Side chain by side chain: a minibinder for a Marinilactibacillus FeS cluster biogenesis protein

The surface this binder covers is a patchwork of loops and strands, with short helical stretches alongside. Methionines and valines offer greasy places to rest against, while aspartates, glutamines, a serine and exposed backbone supply polar groups. It belongs to an FeS cluster biogenesis domain-containing protein from Marinilactibacillus, and our 73-residue minibinder meets it with two helices and the loop that follows the second.

Target sequence: MELGMTPRAQKRITNILENHSGKIELYYNENFQGSYACSIKGVFELRISNKISESLNALESPLGTVYIDPAKAEHLDDDPFIDYQEKMNTLQLKGRSGMMVDNLRVVNSLSKSL

Starting binder: SEKELERERRREVREMVERFTERLKEKARKGEITKEKAKKKVQVRLYQYQSVSPEEKEKLFNYIYGKVLEVLN

A model of the two together, with the target as the first chain:
């Protein structure tokens, strides 16, 4: 399974990484609080770290392997890709059905020594 | 301007709703999705939109899921 990235998204993500060699996870964050008592709610985000659980699956992307929890991959649209909206300075997760995440956060947990 | 950014945001939401609804209806016509799975997909998709209020998400959920149920029923 592949995860696309537009050239502008690749440039933006590379800039955020600042030449670190961390691992990238497309993480489904279920700790998000909303106005509904719904246990299914979550928001995809990019997480960058040195540790990846052995239970994760691989997505091939233009920037290398991106990891995903197979239990959460069902929430992805077909043909998923990351774009960058320059006017809003936001990364976006999109797919065959259009926009999935209108503000894709990047959470960088790499230490300074990395 | 802020008015132009707001119009663009509303257009993006409208386009997503149209494409997402048609995509789910197509899966429903092919027998590739259940009522419970469709409900979950609509909930997840709308919850990820930060630019849409909870009240608007409820209205959009009822619209999208209602259209898909017309195919599934």
């Amino acid at each position: 399974m592949e995860l696309g990235m537009t050239p502008r998204a690749q440039k933006r993500i590379t800039n955020i990484l600042e030449n670190h060699s961390g691992k990238i996870e497309l993480y489904y964050n279920e700790n998000f609080q909303g106005s509904y008592a719904c246990s299914i709610k979550g928001v995809f985000e990019l997480r960058i770290s040195n540790k990846i659980s052995e239970s994760l699956n691989a997505l091939e992307s233009p920037l290398g392997t991106v990891y995903i929890d197979p239990a959460k991959a069902e929430h992805l649209d077909d043909d998923p890709f990351i774009d960058y909206q320059e006017k809003m300075n936001t990364l976006q997760l999109k797919g065959r059905s259009g926009m999935m995440v209108d503000n894709l956060r990047v959470v960088n947990s790499l230490s300074k020594s990395l | 301007s802020e008015k132009e950014l707001e119009r663009e945001r509303r257009r993006e939401v409208r386009e997503m709703v149209e494409r997402f609804t048609e995509r789910l209806k197509e899966k429903a016509r092919k027998g590739e999705i259940t009522k419970e799975k469709a409900k979950k997909k609509v909930q997840v998709r709308l919850y990820q939109y930060q630019s849409v209020s909870p009240e608007e998400k409820e209205k959009l959920f009822n619209y999208i899921y209602g259209k898909v149920l017309e195919v599934l029923n």

All structures and binding outcomes here are computed, and none has been measured. Each mutant is made from, and compared with, the best design so far, which we call the reference.

1. The first mutant changes Q to F at position 48, in the binder's second helix, where the glutamine rests against target V43 and V101. Introducing it decreases predicted affinity, so Q48 stays. The mutant cannot be placed on the target with confidence, which leaves its contacts unknown. Neighboring valines might seem to welcome a hydrophobic ring, but this one may be too bulky.

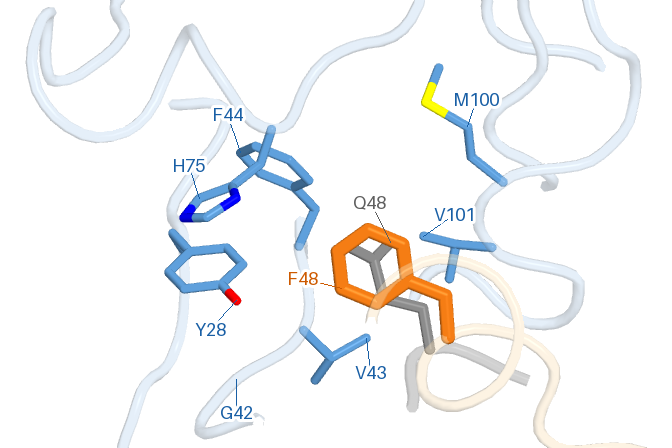
Q to F at position 48, with the old side chain in gray, the new one in orange and target residues, including V43, F44 and V101, in blue. In every panel, a dashed line is a polar contact in that particular model; the discussion ignores those that don't recur across predictions.

2. Next is R to Y at position 23, in the first helix. The arginine forms a salt bridge with target D78 and lies against target S97 and the positively charged R96. Predicted engagement of the target intensifies greatly, and this mutant becomes the reference. Y23 keeps the contact with S97. Elsewhere, binder E12 gains hydrogen bonds to target Q85 and Q92, while binder R45 loses those to the backbone of target G98 and M99. Relief from repulsion by R96, together with this resettling, plausibly outweighs the lost salt bridge.

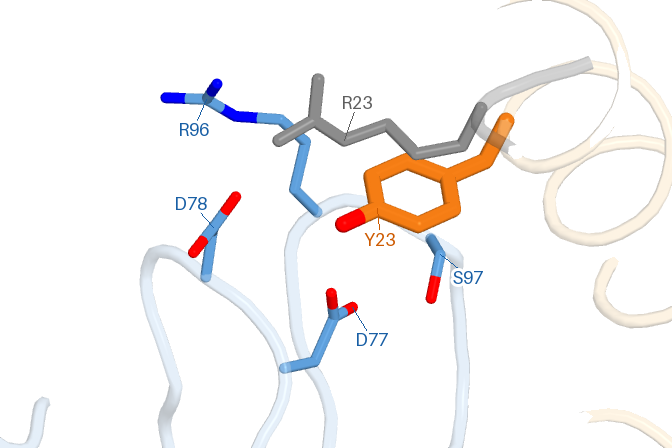
R to Y at position 23, with target D78, R96 and S97.

3. One helical turn earlier comes R to K at position 19. The arginine hydrogen bonds to the backbone of target R96 and touches target G98. Compared with the reference, the substitution keeps predicted affinity near baseline, and it is not carried forward. K19 lies against target S97 and G98 without the hydrogen bond, suggesting that a long, positive side chain can manage without it.

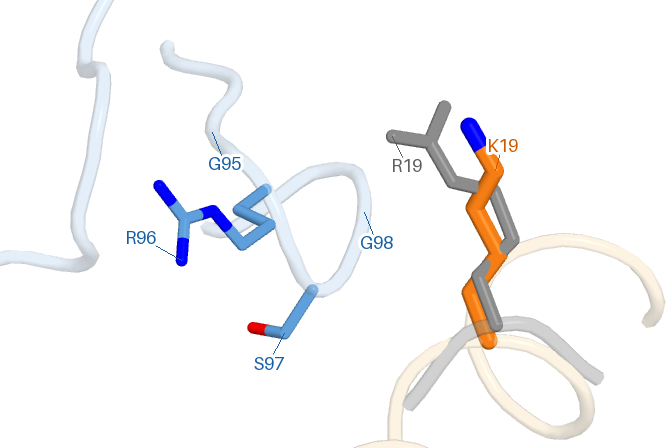
R to K at position 19, beside target R96, S97 and G98.

4. This mutant changes F to M at position 20, a first-helix residue whose backbone hydrogen bonds to the backbone of target S97. The substitution sharply weakens predicted binding, and F20 stays. No reliable bound arrangement emerges. Methionine has the same backbone groups, so the ring itself probably matters, perhaps by holding this part of the binder in shape.

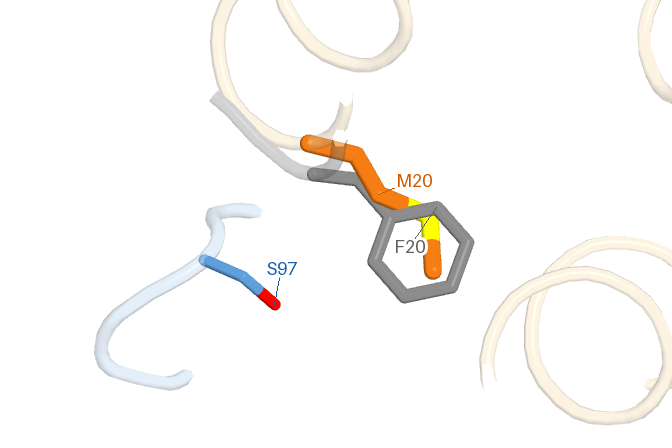
F to M at position 20, next to target S97.

5. F to Y at position 20 adds a hydroxyl to that ring, at the same backbone contact with target S97. Introducing it decreases computed affinity, and the reference stands. Y20 touches S97 but loses the backbone hydrogen bond, and binder R45, Y49 and Q50 also lose hydrogen bonds. Keeping the ring seems to limit the damage, although the hydroxyl may shift how the binder sits.

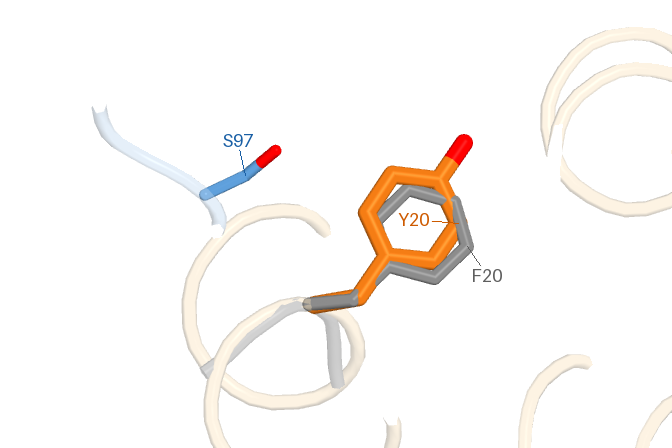
F to Y at position 20, with target S97.

6. Here F to T at position 20 comes with Y to D at position 49. F20 makes the backbone bond to target S97, while Y49, in the binder's loop, touches target M99 and D102 and hydrogen bonds to the M99 backbone. Modelled engagement wanes steeply, and neither substitution is kept. The complex is too uncertain to read. Losing the ring at position 20 or placing an acid near D102 could each be costly, and this mutant cannot separate them.

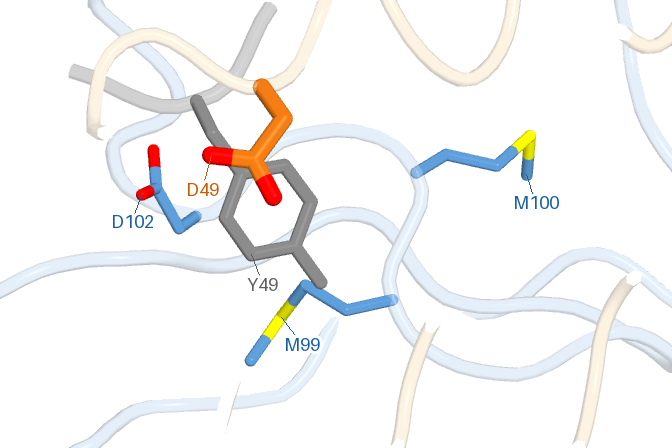
Y to D at position 49, near target M99, M100 and D102.

7. Another pair combines R to E at position 19 with R to P at position 45. Binder R19 bonds to the backbone of target R96, while R45, in the second helix, hydrogen bonds to target S97 and leans on target M100. Against the reference, the pair greatly lowers predicted affinity and is dropped. There is no trustworthy placement to inspect. Proline tends to disrupt helices, but the charge reversal at position 19 may contribute too.

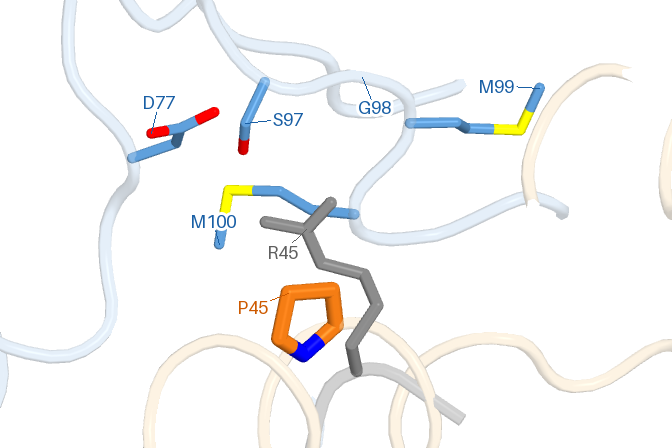
R to P at position 45, with target D77, S97 and M100.

8. F to I at position 20 puts a branched hydrophobic side chain on the residue that bonds to the backbone of target S97. It weakens predicted binding by a wide margin, so F20 remains. The backbone bond survives, yet binder Y47 leaves target F32, and binder Y49 and Q50 lose hydrogen bonds. That bond and a greasy side chain are apparently not enough, which again points to the shape of the ring.

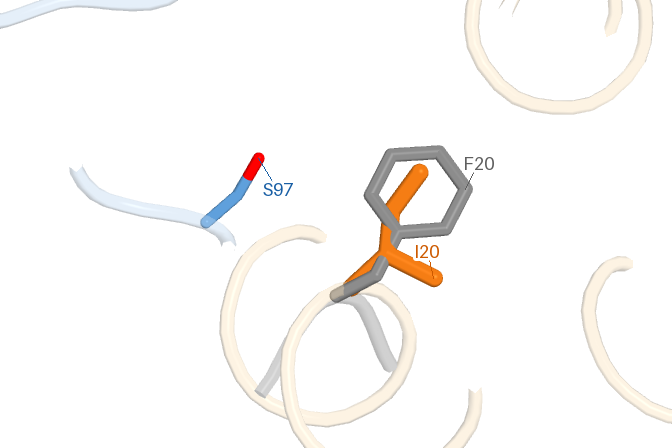
F to I at position 20, beside target S97.

9. Earlier in the first helix is E to D at position 12. The glutamate hydrogen bonds to target Q85 and Q92 and rests on target M99. Introducing aspartate decreases expected affinity, and the reference holds. D12 still touches M99 but bonds to neither glutamine. With the charge unchanged, the likely problem is a side chain one carbon too short.

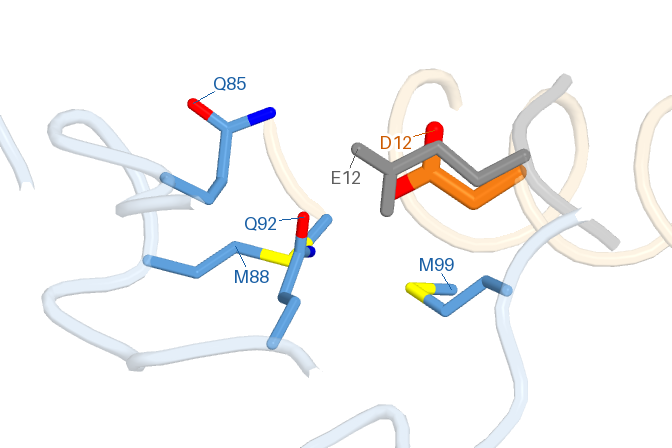
E to D at position 12, with target Q85, Q92 and M99.

10. E to W at position 12 replaces the same partner of target Q85, Q92 and M99 with a large aromatic residue. Predicted engagement falls off sharply, and the mutant is set aside. W12 spreads across target Q85, M88, Q92 and M99 without the glutamate's hydrogen bonds, and binder Q50 loses side-chain contact with target N103. Broader contact seems a poor trade for matched polar groups, and the bulk may displace the binder.

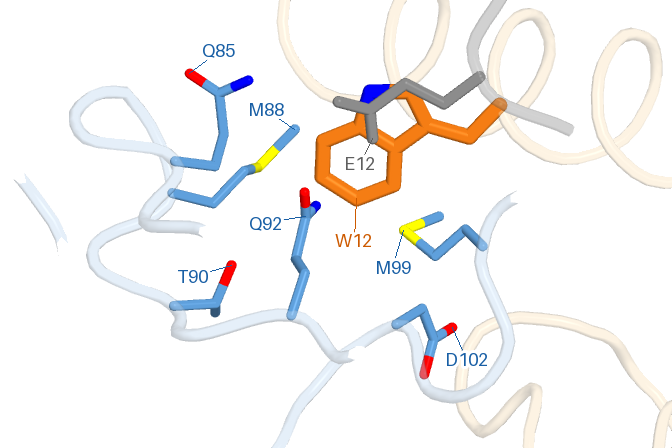
E to W at position 12, among target Q85, M88, Q92 and M99.

11. In the binder's loop we have Q to K at position 50. The glutamine touches and hydrogen bonds to target N103, while its backbone bonds to target D102. With the reference as the baseline, lysine lowers predicted affinity and is not kept. Only the backbone bond to D102 remains. An amide can both donate and accept hydrogen bonds, which may suit N103 better than lysine's donor-only tip.

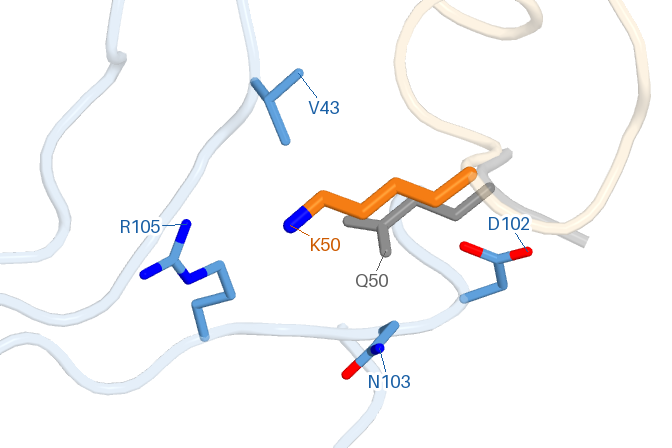
Q to K at position 50, near target D102, N103 and R105.

12. E to M at position 12 swaps the glutamate that bonds to target Q85 and Q92 for a flexible, nonpolar chain of similar reach. This weakens modelled binding, leaving the reference as it is. M12 settles against target M88 and M99, but the bonds to the glutamines disappear. Taken with the aspartate result, this suggests the position needs a polar tip as well as length.

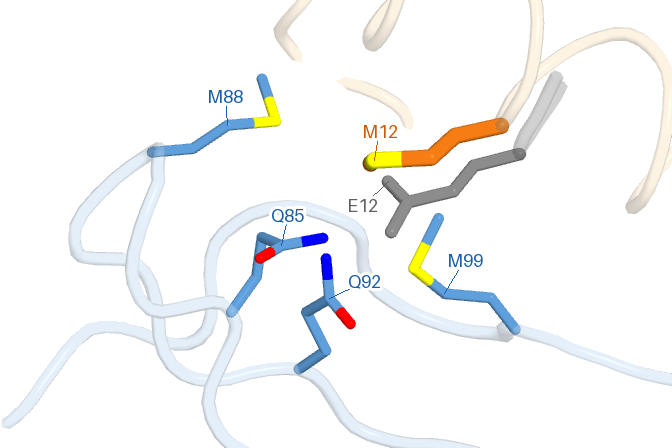
E to M at position 12, with target Q85, M88, Q92 and M99.

13. Next is Q to L at position 48. In the current reference, Q48 touches target V43 and V101 and also hydrogen bonds to the backbone of target F44. Introducing leucine decreases predicted affinity, so Q48 stays. L48 retains only the V43 contact, and its binder neighbor Y47 loses touch with target F32 and V43. Neither leucine nor phenylalanine has a side chain that can hydrogen bond to that backbone, a plausible shared weakness.

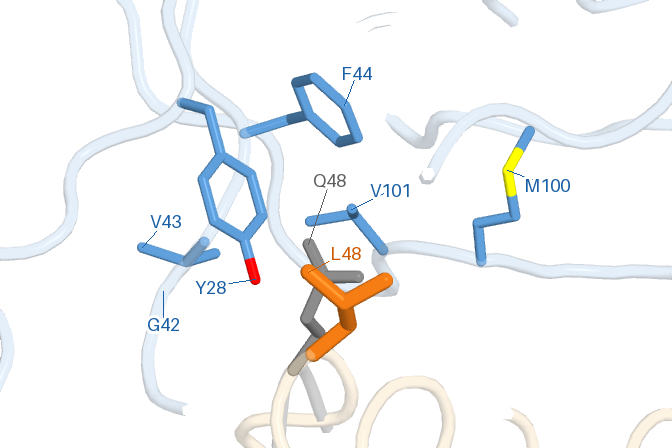
Q to L at position 48, beside target V43, F44 and V101.

14. K to N at position 41 alters a second-helix lysine that only grazes target E74. Computed engagement wanes dramatically, and the lysine is retained. N41 makes no lasting contact, while binder R45 and Q48 lose their bonds to the backbone of target S97 and F44, respectively. The lysine's own faint contact does not explain so large an effect, though asparagine's poor fit in helices may play a part.

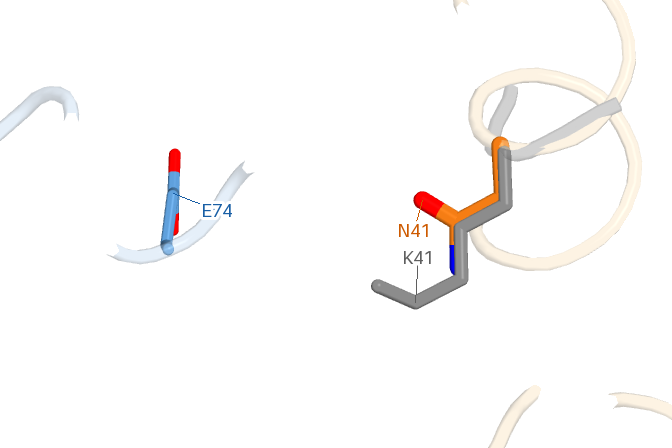
K to N at position 41, with target E74.

15. This mutant pairs Y to R at position 47 with Q to F at position 48, both in the second helix. Y47 lies against target F32, K41, G42 and V43, and Q48 contacts target V43, F44 and V101. Relative to the reference, the pair lowers predicted affinity severely and is discarded. Its position on the target is unresolved. Phenylalanine at 48 is unfavorable alone in the starting design, and an arginine near target K41 might add repulsion, but that change is not tested separately.

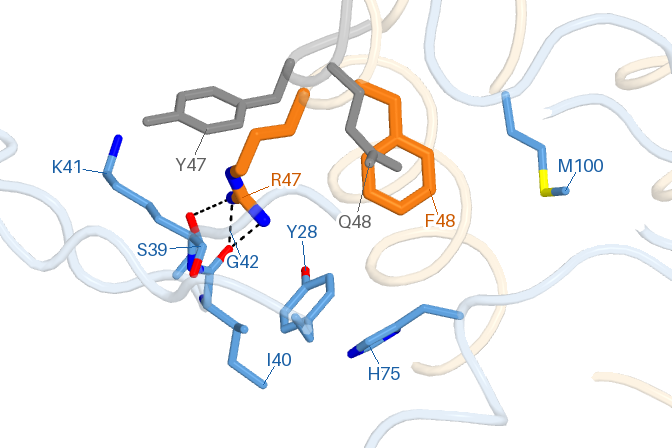
Y to R at position 47 and Q to F at position 48, with target I40, K41, G42 and M100.

16. K to E at position 40 reverses the charge of a second-helix residue that has no consistent contact with the target. The substitution improves predicted binding, and this mutant becomes the reference. E40 now rests against target I40. Binder Y47 trades its packing against target F32 for a hydrogen bond to that residue's backbone, and binder Q50 comes to touch F32. No new salt bridge appears, so the gain may come from a subtly better seating of the helix.

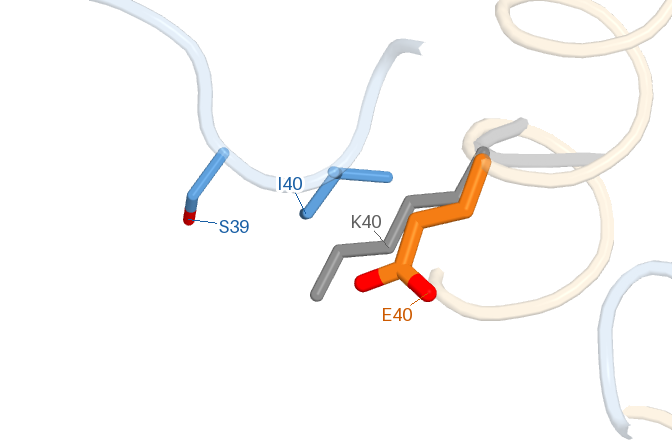
K to E at position 40, next to target S39 and I40.

17. Here E to Q at position 12 accompanies Y to L at position 49. E12 bonds to target Q85 and Q92, while Y49 touches target M99 and D102 and bonds to the M99 backbone. Introducing the pair increases predicted affinity, and both substitutions enter the reference. Q12 preserves the glutamate's contacts without its charge, and L49 touches only D102. Elsewhere, binder Y23 gains a hydrogen bond to target D78, and binder M16 and V44 meet target M99 and H75, respectively, though binder R45 loses its bond to the backbone of target S97. Position 12 seems not to need a charge, but neither substitution can be credited alone.

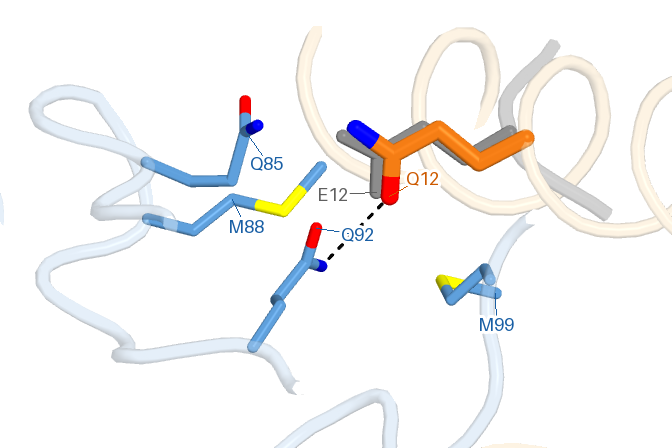
E to Q at position 12, with target Q85, Q92 and M99.

The best design overall carries E to Q at position 12, R to Y at position 23, K to E at position 40 and Y to L at position 49. Its interface is modelled with confidence, and its predicted binding is far better than that of the start.

Final binder: SEKELERERRRQVREMVERFTEYLKEKARKGEITKEKAKEKVQVRLYQLQSVSPEEKEKLFNYIYGKVLEVLN

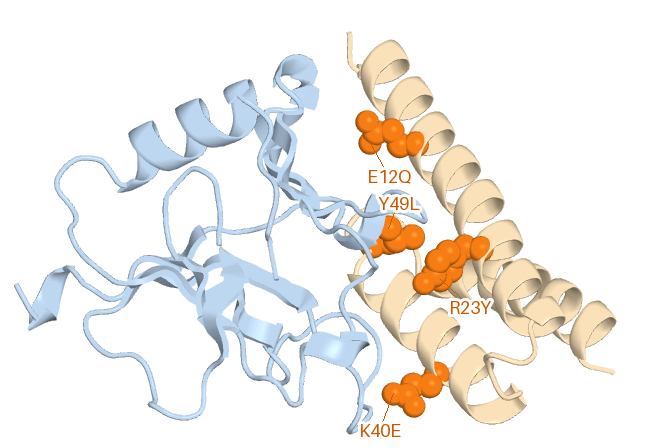
The whole final complex, with the target in pale blue, the binder in pale orange and the side chains that differ from the start as orange spheres.

So what does this target want? Along the binder's first helix, the predictions favor a polar side chain at position 12 that is long enough to hydrogen bond to target Q85 and Q92. They favor phenylalanine at position 20, beside target S97, and tyrosine over arginine at position 23, near target D78 and R96. Position 19 accepts either arginine or lysine.

In the second helix and loop, the predictions favor glutamate over lysine at position 40, lysine over asparagine at 41, and a glutamine at 48 that can bond to the target's backbone. Glutamine is preferred to lysine at 50, and leucine is acceptable at 49, at least alongside Q12. In the final model, binder R45 forms a salt bridge with target D77, Y47 covers target K41 to V43, and S51 bonds to target D102, although none of these binder positions is tested alone.

The predictions argue against shortening position 12, trading the polar groups at 12 or 48 for hydrophobic ones, and replacing the ring at 20, even with a close relative. Residues that sit poorly in helices also deserve caution. For all its methionines and valines, this surface appears to reward well-placed hydrogen bonds more than added bulk.